Engineer: The target is an ArsR family transcriptional regulator: MIVFAEAADEPPIDALSELPPSAKLVYKVLEYDAPLTQSQLRDRTRLTKRTTRHALSILADANVVAEEVYPPDARMRQYRPVGGGIDDDPQVG

The starting binder is an antibody Fv: VH: QVQLLESGAVLARPGTSVKISCKASGFKFSIAFMHWVKQRPGQGLEWIGGNDISKGKTMYDPKFQGRVTITADTSTSTVFMELSSLRSEDTAVYYCAREKSGRLSYWGQGTLVTVSS VL: DIQMTQSPSSLSASVGDRVTITCKASQDIDDKLSWYQQKPEKAPKSLIYYADFLADGVPSRFSGSGSGTDYTLTISSLQPEDFATYYCLQLYRYPYTFGGGTKVEIK

Predicted structure:
Amino acid sequence: MIVFAEAADEPPIDALSELPPSAKLVYKVLEYDAPLTQSQLRDRTRLTKRTTRHALSILADANVVAEEVYPPDARMRQYRPVGGGIDDDPQVG
Amino acid sequence: QVQLLESGAVLARPGTSVKISCKASGFKFSIAFMHWVKQRPGQGLEWIGGNDISKGKTMYDPKFQGRVTITADTSTSTVFMELSSLRSEDTAVYYCAREKSGRLSYWGQGTLVTVSS
Amino acid sequence: DIQMTQSPSSLSASVGDRVTITCKASQDIDDKLSWYQQKPEKAPKSLIYYADFLADGVPSRFSGSGSGTDYTLTISSLQPEDFATYYCLQLYRYPYTFGGGTKVEIK
């Protein structure tokens, strides 16, 4: 019953605070229900295909979402939240 | 800032192998999708294969299956491509690229492999 | 495998012209179509993804459209720096496949 995993890594406040509402919504749904495919995200958020893809692109650029192969069908991708920042290059000023 | 820095040009004999590298920086390598793309002189682009780094899973175009091996080293943020049994038609520029959000968003500078008979 | 048929293979146009390039997929690819620009001896550069999203830093004269199997790249007013070869790529299903390319030459 322990739910430590849902709050293990939180992105910096600046990474999320300037995101458009659709990206914040997608991120929030992923926090609760990840991993999810694009189709599953559309079902939960009621966003269009285009808006879902745009939101995920913004979140990926902000380094707060990871894309991975969807195990039941390797042609599909699923998404989960990750901590902000870059793995091994801290030279960003 | 994302960078993909490929290894230097190679001159090789037919029948030998070559292993080229692509060192990544500026993104989370451990969860990336990395790809290799071939371009023969004066020709178009051709996808060779890719690597889901987080899952350690590789996919290849069947045309290259059996002669190409794509690997990654997360400790050095480097993806590799080894091509064996080299032929003259393997003379090409080889690009590494990072897939993000439905595109190959960042590309290395390309590695020229020349196979001389 | 998904075949990507890109046309024309080459075209000549004047600065200021509207240019269109098409890619046709052998099956529905769910708008998972991207466009790239490549100049001689340079790596390709991403222009468009998900059929109609403009990549960062790409001038607004570039646009993408289409769905299903038929996709189009449009340059609304050709500039001298747009002399290049253009490629589409489907990212719907492995193996990923490029179109054959379109060389755009300035008249």
């Amino acid at each position: 019953m322990i739910v430590f995993a849902e709050a293990a890594d939180e992105p910096p406040i600046d990474a999320l605070s300037e995101l458009p509402p659709s990206a914040k919504l997608v991120y929030k749904v992923l926090e609760y229900d990840a991993p999810l495919t694009q189709s599953q995200l559309r079902d939960r958020t009621r966003l269009t295909k285009r808006t879902t893809r745009h939101a995920l692109s913004i979140l990926a650029d902000a380094n707060v979402v990871a894309e991975e192969v969807y195990p039941p069908d390797a042609r599909m991708r699923q998404y989960r939240p990750v901590g902000g920042g870059i793995d091994d290059d801290p030279q960003v000023g | 800032q994302v960078q993909l820095l490929e290894s230097g040009a190679v001159l090789a004999r037919p029948g030998t192998s070559v292993k080229i590298s692509c060192k990544a920086s500026g993104f989370k390598f451990s969860i990336a999708f990395m790809h290799w793309v071939k371009q023969r002189p004066g020709q178009g682009l051709e996808w060779i294969g890719g690597n889901d780094i987080s899952k350690g899973k590789t996919m290849y175009d069947p045309k290259f299956q059996g002669r190409v091996t794509i690997t990654a080293d997360t400790s050095t943020s480097t993806v590799f491509m080894e091509l064996s049994s080299l032929r003259s038609e393997d003379t090409a520029v080889y690009y590494c690229a990072r897939e993000k959000s439905g595109r190959l968003s960042y590309w290395g500078q390309g590695t020229l492999v020349t196979v001389s008979s | 495998d998904i075949q990507m048929t890109q046309s024309p293979s080459s075209l000549s146009a004047s600065v200021g012209d509207r240019v269109t390039i098409t890619c046709k997929a052998s099956q529905d690819i769910d708008d998972k179509l991207s466009w790239y620009q490549q100049k001689p001896e340079k790596a390709p550069k991403s222009l468009i993804y998900y059929a109609d999203f403009l990549a960062d830093g790409v001038p607004s004269r570039f646009s993408g459209s289409g769905s299903g199997t038929d996709y189009t790249l449009t340059i609304s007013s050709l500039q001298p720096e747009d002399f290049a070869t253009y490629y589409c790529l489907q990212l719907y299903r492995y193996p990923y496949t490029f179109g054959g390319g379109t060389k755009v030459e300035i008249k």

What does the site look like?

Analyst: The target offers a basic patch at Lys49, Arg50 and Arg53, a helical stretch through Asp61, a partly acidic strand from Ala66 to Val69, and Arg75 and Arg77. VL covers the basic patch and VH the strand. Binder residues carry VH or VL, numbered sequentially along each chain; unlabelled residues are the target's. Every structure and outcome here is a prediction, with no measured affinity behind it.

Engineer: What comes of asparagine in place of VH Asp52 and serine in place of VL Asp31?

Analyst: The pair scores below the start. VH Asn52 still rests against Val69, but VL Ser31 gives up the salt bridge to Lys49, and VH Lys55 loses its bridge to Glu68. Either loss could matter.

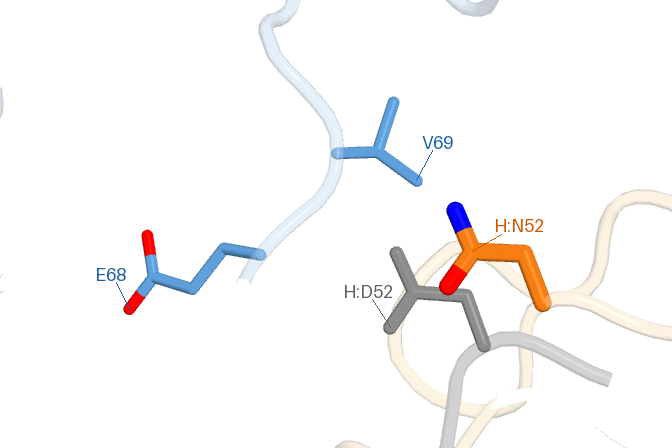
Asparagine in place of VH Asp52 near Glu68 and Val69, with the old side chain gray, the new orange and target residues blue. Each close-up shows one of several predicted models, with close polar atoms joined by dashes; the text follows the consensus of the predictions, so the two can differ.

Engineer: And glutamine in place of VH Lys55?

Analyst: That scores above the start and becomes the current lead. A hydrogen bond replaces the salt bridge to Glu68 while packing persists, suggesting that a neutral polar partner suffices there.

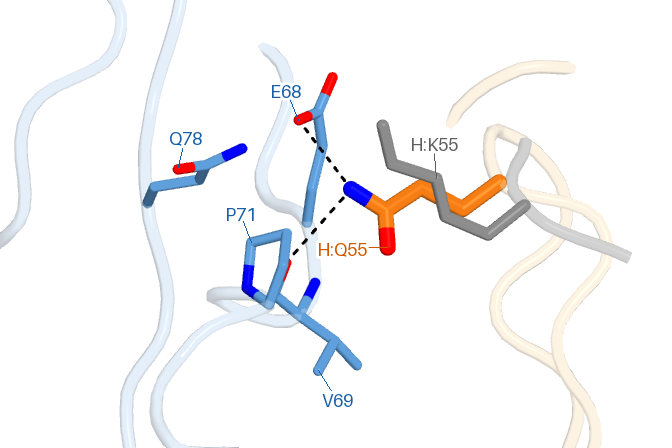
Glutamine in place of VH Lys55, near Glu68 and Val69.

Engineer: How about tryptophan in place of both VH Phe29 and VL Asp30, threonine in place of VH Ser30 and isoleucine in place of VH Gln55?

Analyst: Together they are expected to hurt badly. VL Trp30 keeps a backbone hydrogen bond to Arg53 but cannot form aspartate's salt bridges to Lys49 and Arg53. None of the new VH residues holds a steady contact, so position 55's hydrogen bond to Glu68 goes too.

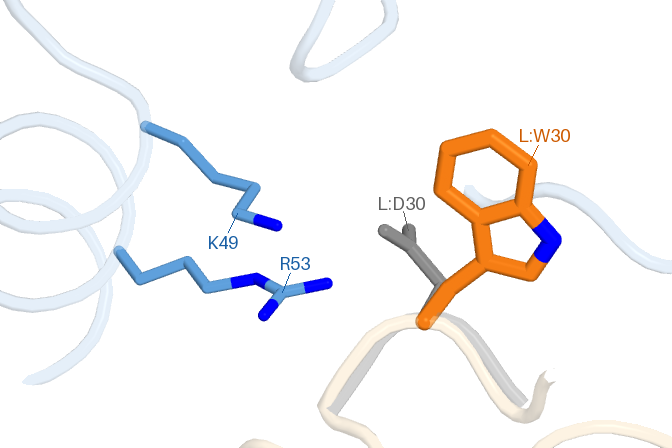
Tryptophan in place of VL Asp30, near Lys49 and Arg53.

Engineer: What about leucine in place of VH Ser101 and VL Arg93, with tyrosine in place of VL Asp30 and VL Phe53?

Analyst: This step scores far below the current lead. VH Leu101 adds packing against Leu56, Glu67 and Tyr79, but the binder shifts, VL Tyr30 leaves the basic patch and VL Tyr53 loses His54. The added packing apparently cannot compensate.

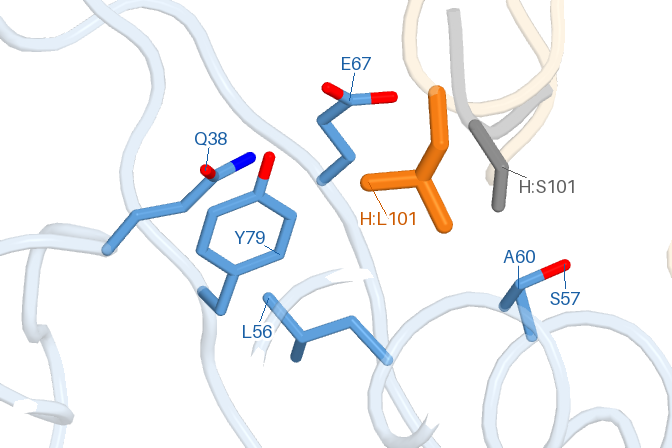
Leucine in place of VH Ser101, near Leu56, Ser57, Glu67 and Tyr79.

Engineer: Take serine in place of VH Arg103 and VL Arg93, asparagine in place of VL Tyr50 and phenylalanine in place of VL Tyr92.

Analyst: The set is predicted to be very damaging. VL Tyr50 hydrogen-bonds to Gln38 and lies against Arg53, whereas asparagine only grazes Arg53. VL Phe53 also loses that arginine, so reduced aromatic cover may contribute.

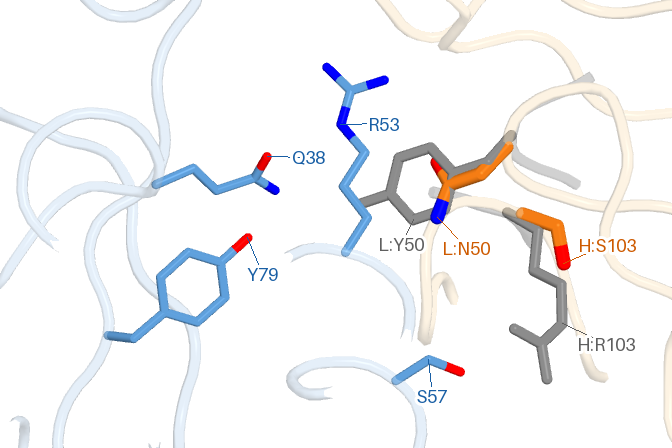
Asparagine in place of VL Tyr50 and serine in place of VH Arg103, near Gln38, Arg53 and Ser57.

Engineer: And tryptophan in place of VL Tyr50?

Analyst: It is predicted to be tolerated, leaving the current lead unchanged. The Gln38 hydrogen bond disappears but a ring still covers Arg53, suggesting that the packing matters more.

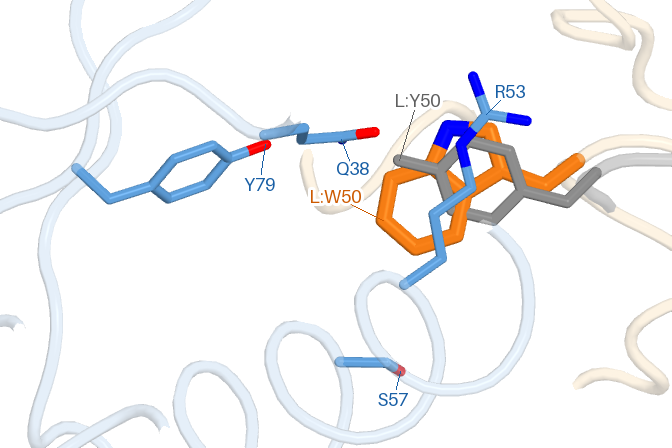
Tryptophan in place of VL Tyr50, near Gln38 and Arg53.

Engineer: What of valine in place of VH Phe29, leucine in place of VL Tyr50, asparagine in place of VL Tyr92 and glycine in place of VL Tyr94?

Analyst: These are expected to hurt. VL Leu50 still meets Arg53, but VL Gly94 has no side chain to hydrogen-bond with Arg77. VH Lys100 also loses its salt bridge to Asp61, so no single cause stands out.

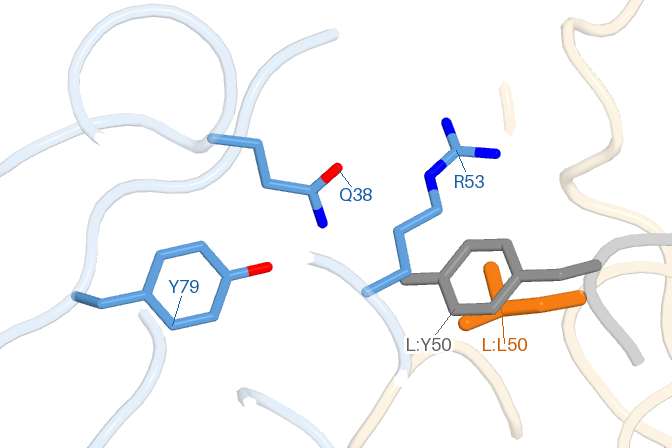
Leucine in place of VL Tyr50, near Gln38 and Arg53.

Engineer: Isoleucine in place of VH Phe27?

Analyst: It scores about level and is not kept. Both side chains merely brush the target's tail.

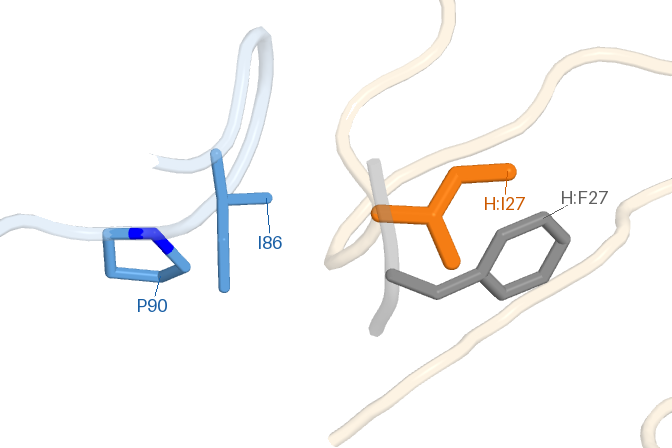
Isoleucine in place of VH Phe27, near Ile86 and Pro90.

Engineer: How do serine in place of VH Asp52 and isoleucine in place of VH Thr58 fare?

Analyst: They are predicted to be advantageous, and both join the current lead. Neither makes a steady contact, and the aspartate's hold on Val69 is gone. Elsewhere, VH Gln55 gains Val69, VL Tyr94 gains Ala74 and VL Lys32 bonds to the Arg75 backbone, so the benefit may be indirect.

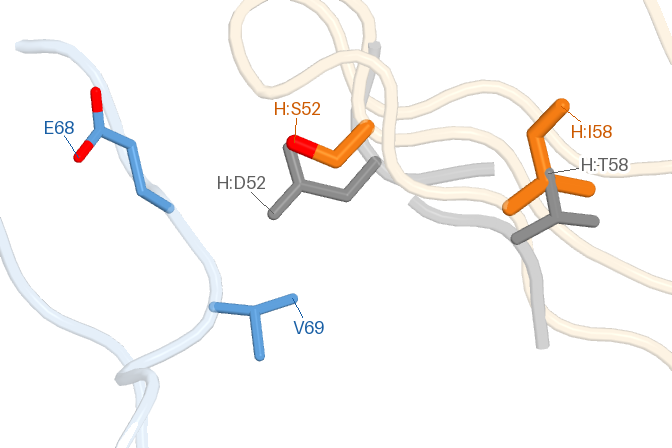
Serine in place of VH Asp52 and isoleucine in place of VH Thr58, near Glu68 and Val69.

Engineer: Consider valine in place of VH Ile31, tryptophan in place of VH Phe33, and serine in place of VL Asp30 and VL Tyr92.

Analyst: That scores far below the current lead. VH Trp33 gains a bond to the Glu67 backbone, but VH Val31 loses Val82, VL Ser92 nearly lets go of Arg75, and VL Ser30 forfeits both salt bridges. Losing that negative charge is again a plausible cause.

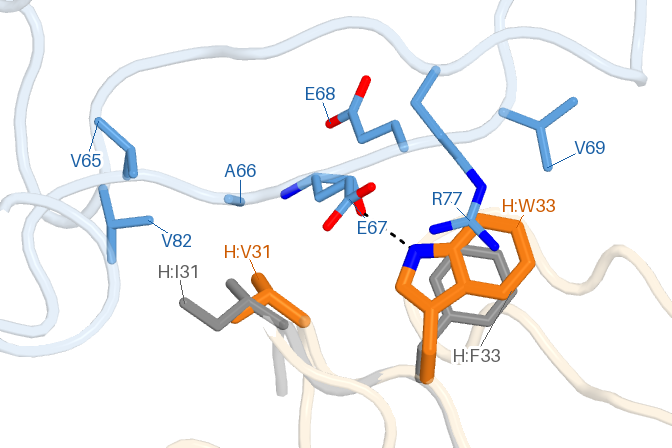
Tryptophan in place of VH Phe33 and valine in place of VH Ile31, near Ala66, Glu67 and Val82.

Engineer: What about leucine in place of VH Phe27, lysine in place of VH Phe29, histidine in place of VH Ser30 and asparagine in place of VL Asp56?

Analyst: Little change is expected, and the current lead stays. The new VH residues make no lasting contact. VL Asn56 removes a like charge near Asp61, but the binder shifts and VH Lys100 loses its bridge there, perhaps cancelling the relief.

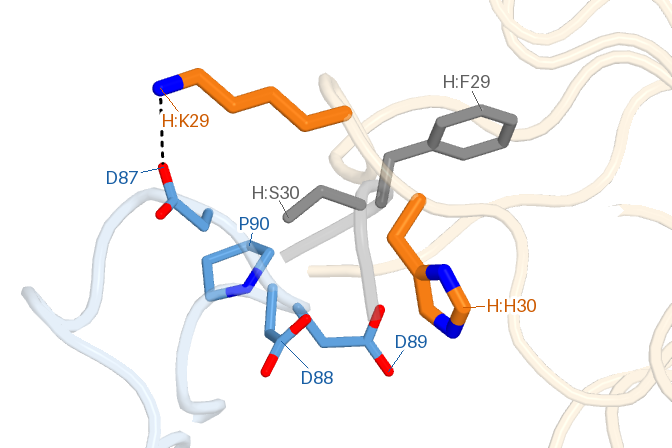
Histidine in place of VH Ser30 and lysine in place of VH Phe29, near Asp87 through Pro90.

Engineer: Tyrosine in place of VH Ser30?

Analyst: The swap is predicted to be tolerated, without being adopted. Serine has no stable partner, and the ring only skims Val82 and Asp87.

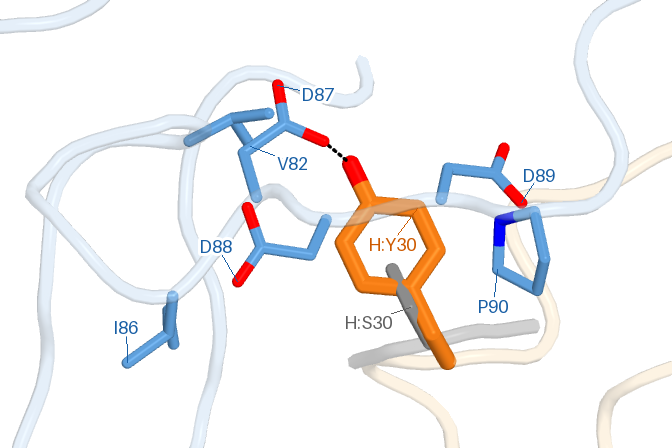
Tyrosine in place of VH Ser30, near Val82 and Asp87.

Engineer: And threonine in place of VH Lys28, asparagine in place of VH Ile31, serine in place of VH Gly56 and glutamine in place of VH Lys100?

Analyst: This step scores below the current lead. Neutral VH Gln100 cannot form the Asp61 salt bridge, a likely cost. VH Thr28 also drops a bond to the Gly83 backbone, and VH Asn31 loses Val82.

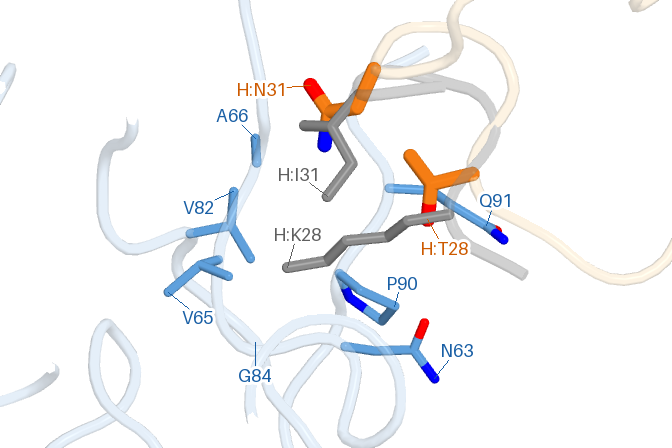
Threonine in place of VH Lys28 and asparagine in place of VH Ile31, near Ala66, Val82 and Pro90.

Engineer: Take aspartate in place of VH Ile31, leucine in place of VH Phe33, arginine in place of VH Lys100 and glutamine in place of VL Arg93.

Analyst: Together they are expected to help, and all four enter the current lead. VH Arg100 keeps the Asp61 bridge and adds a hydrogen bond to the Ala60 backbone. VL Gln93 stays against Arg75 without the like charge. VH Leu33 trades Val69 and Arg77 for Glu67, while VH Asp31 retains only Ala66. The credit cannot be divided.

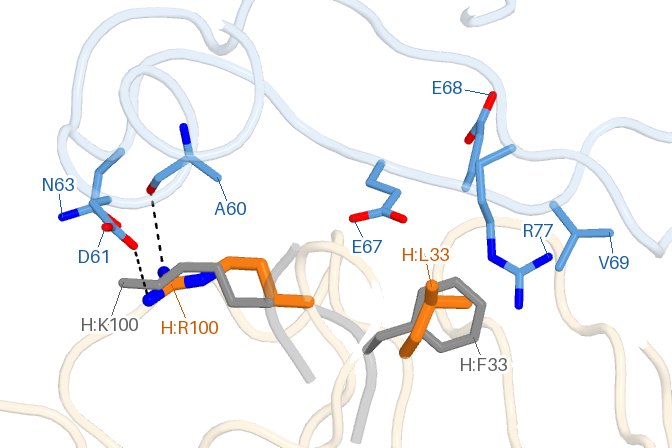
Arginine in place of VH Lys100 and leucine in place of VH Phe33, near Ala60, Asp61 and Glu67.

Engineer: How about threonine in place of VH Lys28 and VH Gln55, valine in place of VL Lys32 and tryptophan in place of VL Tyr96?

Analyst: They score about even, so none is kept. VL Val32 removes a positive charge beside Arg53 but loses the Arg75 backbone bond, and VL Trp96 loses the bond to Arg77. VH Thr55 still meets Glu68, while VH Ser52 takes over bonding to Val69. Gains and losses may balance.

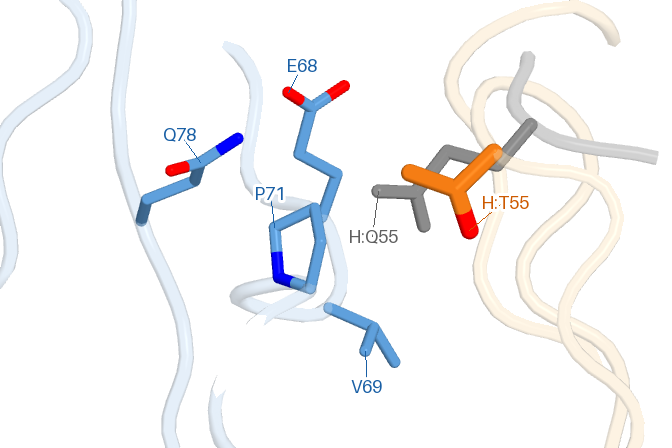
Threonine in place of VH Gln55, near Glu68 and Val69.

Engineer: What of aspartate in place of VH Ser52 and VH Glu99, lysine in place of VH Gln55 and tyrosine in place of VL Phe53?

Analyst: That is predicted to be very damaging. VH Asp52 bonds to Val69 and VH Asp99 keeps the Arg77 bridge. VH Lys55 regains its Glu68 bridge but sits near Arg80, which may repel it. VL Tyr53 loses His54, and hydrogen bonds from VL Tyr49 to Ser57 and VL Tyr94 to Arg77 vanish.

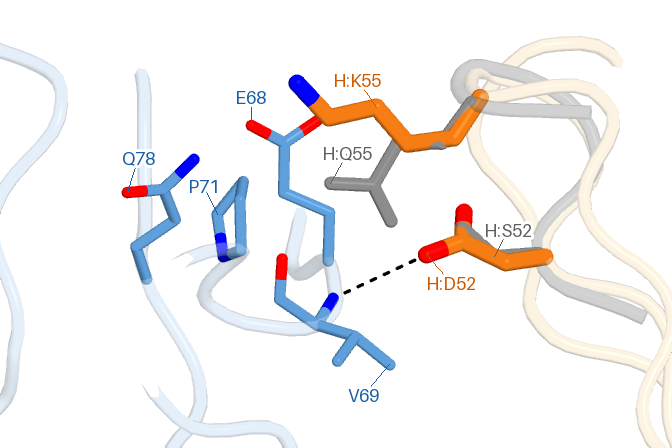
Lysine in place of VH Gln55 and aspartate in place of VH Ser52, near Glu68 and Val69.

Engineer: Glutamate in place of VH Ser101?

Analyst: It scores roughly level and is not carried forward. The longer side chain reaches beyond Ser57 to Leu56 and Ala60, but its charge near Glu67 may offset that packing.

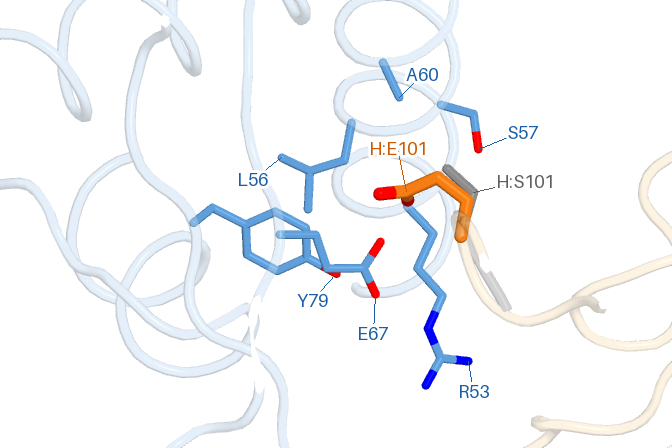
Glutamate in place of VH Ser101, near Leu56, Ala60 and Glu67.

Engineer: Which design comes out best?

Analyst: The current lead, which scores far above the start with a confidently predicted interface: VH: QVQLLESGAVLARPGTSVKISCKASGFKFSDALMHWVKQRPGQGLEWIGGNSISQGKIMYDPKFQGRVTITADTSTSTVFMELSSLRSEDTAVYYCARERSGRLSYWGQGTLVTVSS VL: DIQMTQSPSSLSASVGDRVTITCKASQDIDDKLSWYQQKPEKAPKSLIYYADFLADGVPSRFSGSGSGTDYTLTISSLQPEDFATYYCLQLYQYPYTFGGGTKVEIK

It carries VH Asp31, VH Leu33, VH Ser52, VH Gln55, VH Ile58, VH Arg100 and VL Gln93.

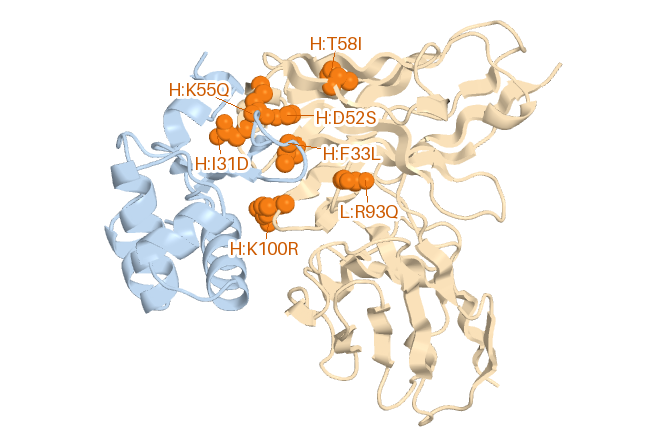
The final complex, target pale blue and binder pale orange, with side chains that differ from the start as orange spheres.

Engineer: What does this target want from a binder?

Analyst: The predictions favor aspartates at VL 30, 31 and 52 facing the basic patch, with aromatic rings at VL 50 and 53 over Arg53. They favor a positive side chain at VH 100 for Asp61, and VH Glu99, VL Tyr94 and VL Tyr96 around Arg77. Neutral polar residues suit VH 55 beside Glu68 and, less certainly, VH 52 and VL 93. Swaps facing the target's tail offer little.

Above all, avoid removing the charge at VL 30, and be wary of lysine at VH 55, tyrosine at VL 53 or a nonaromatic residue at VL 50. Only the gain from glutamine at VH 55 is isolated; the other preferences are inferred mostly from grouped swaps and modelled contacts.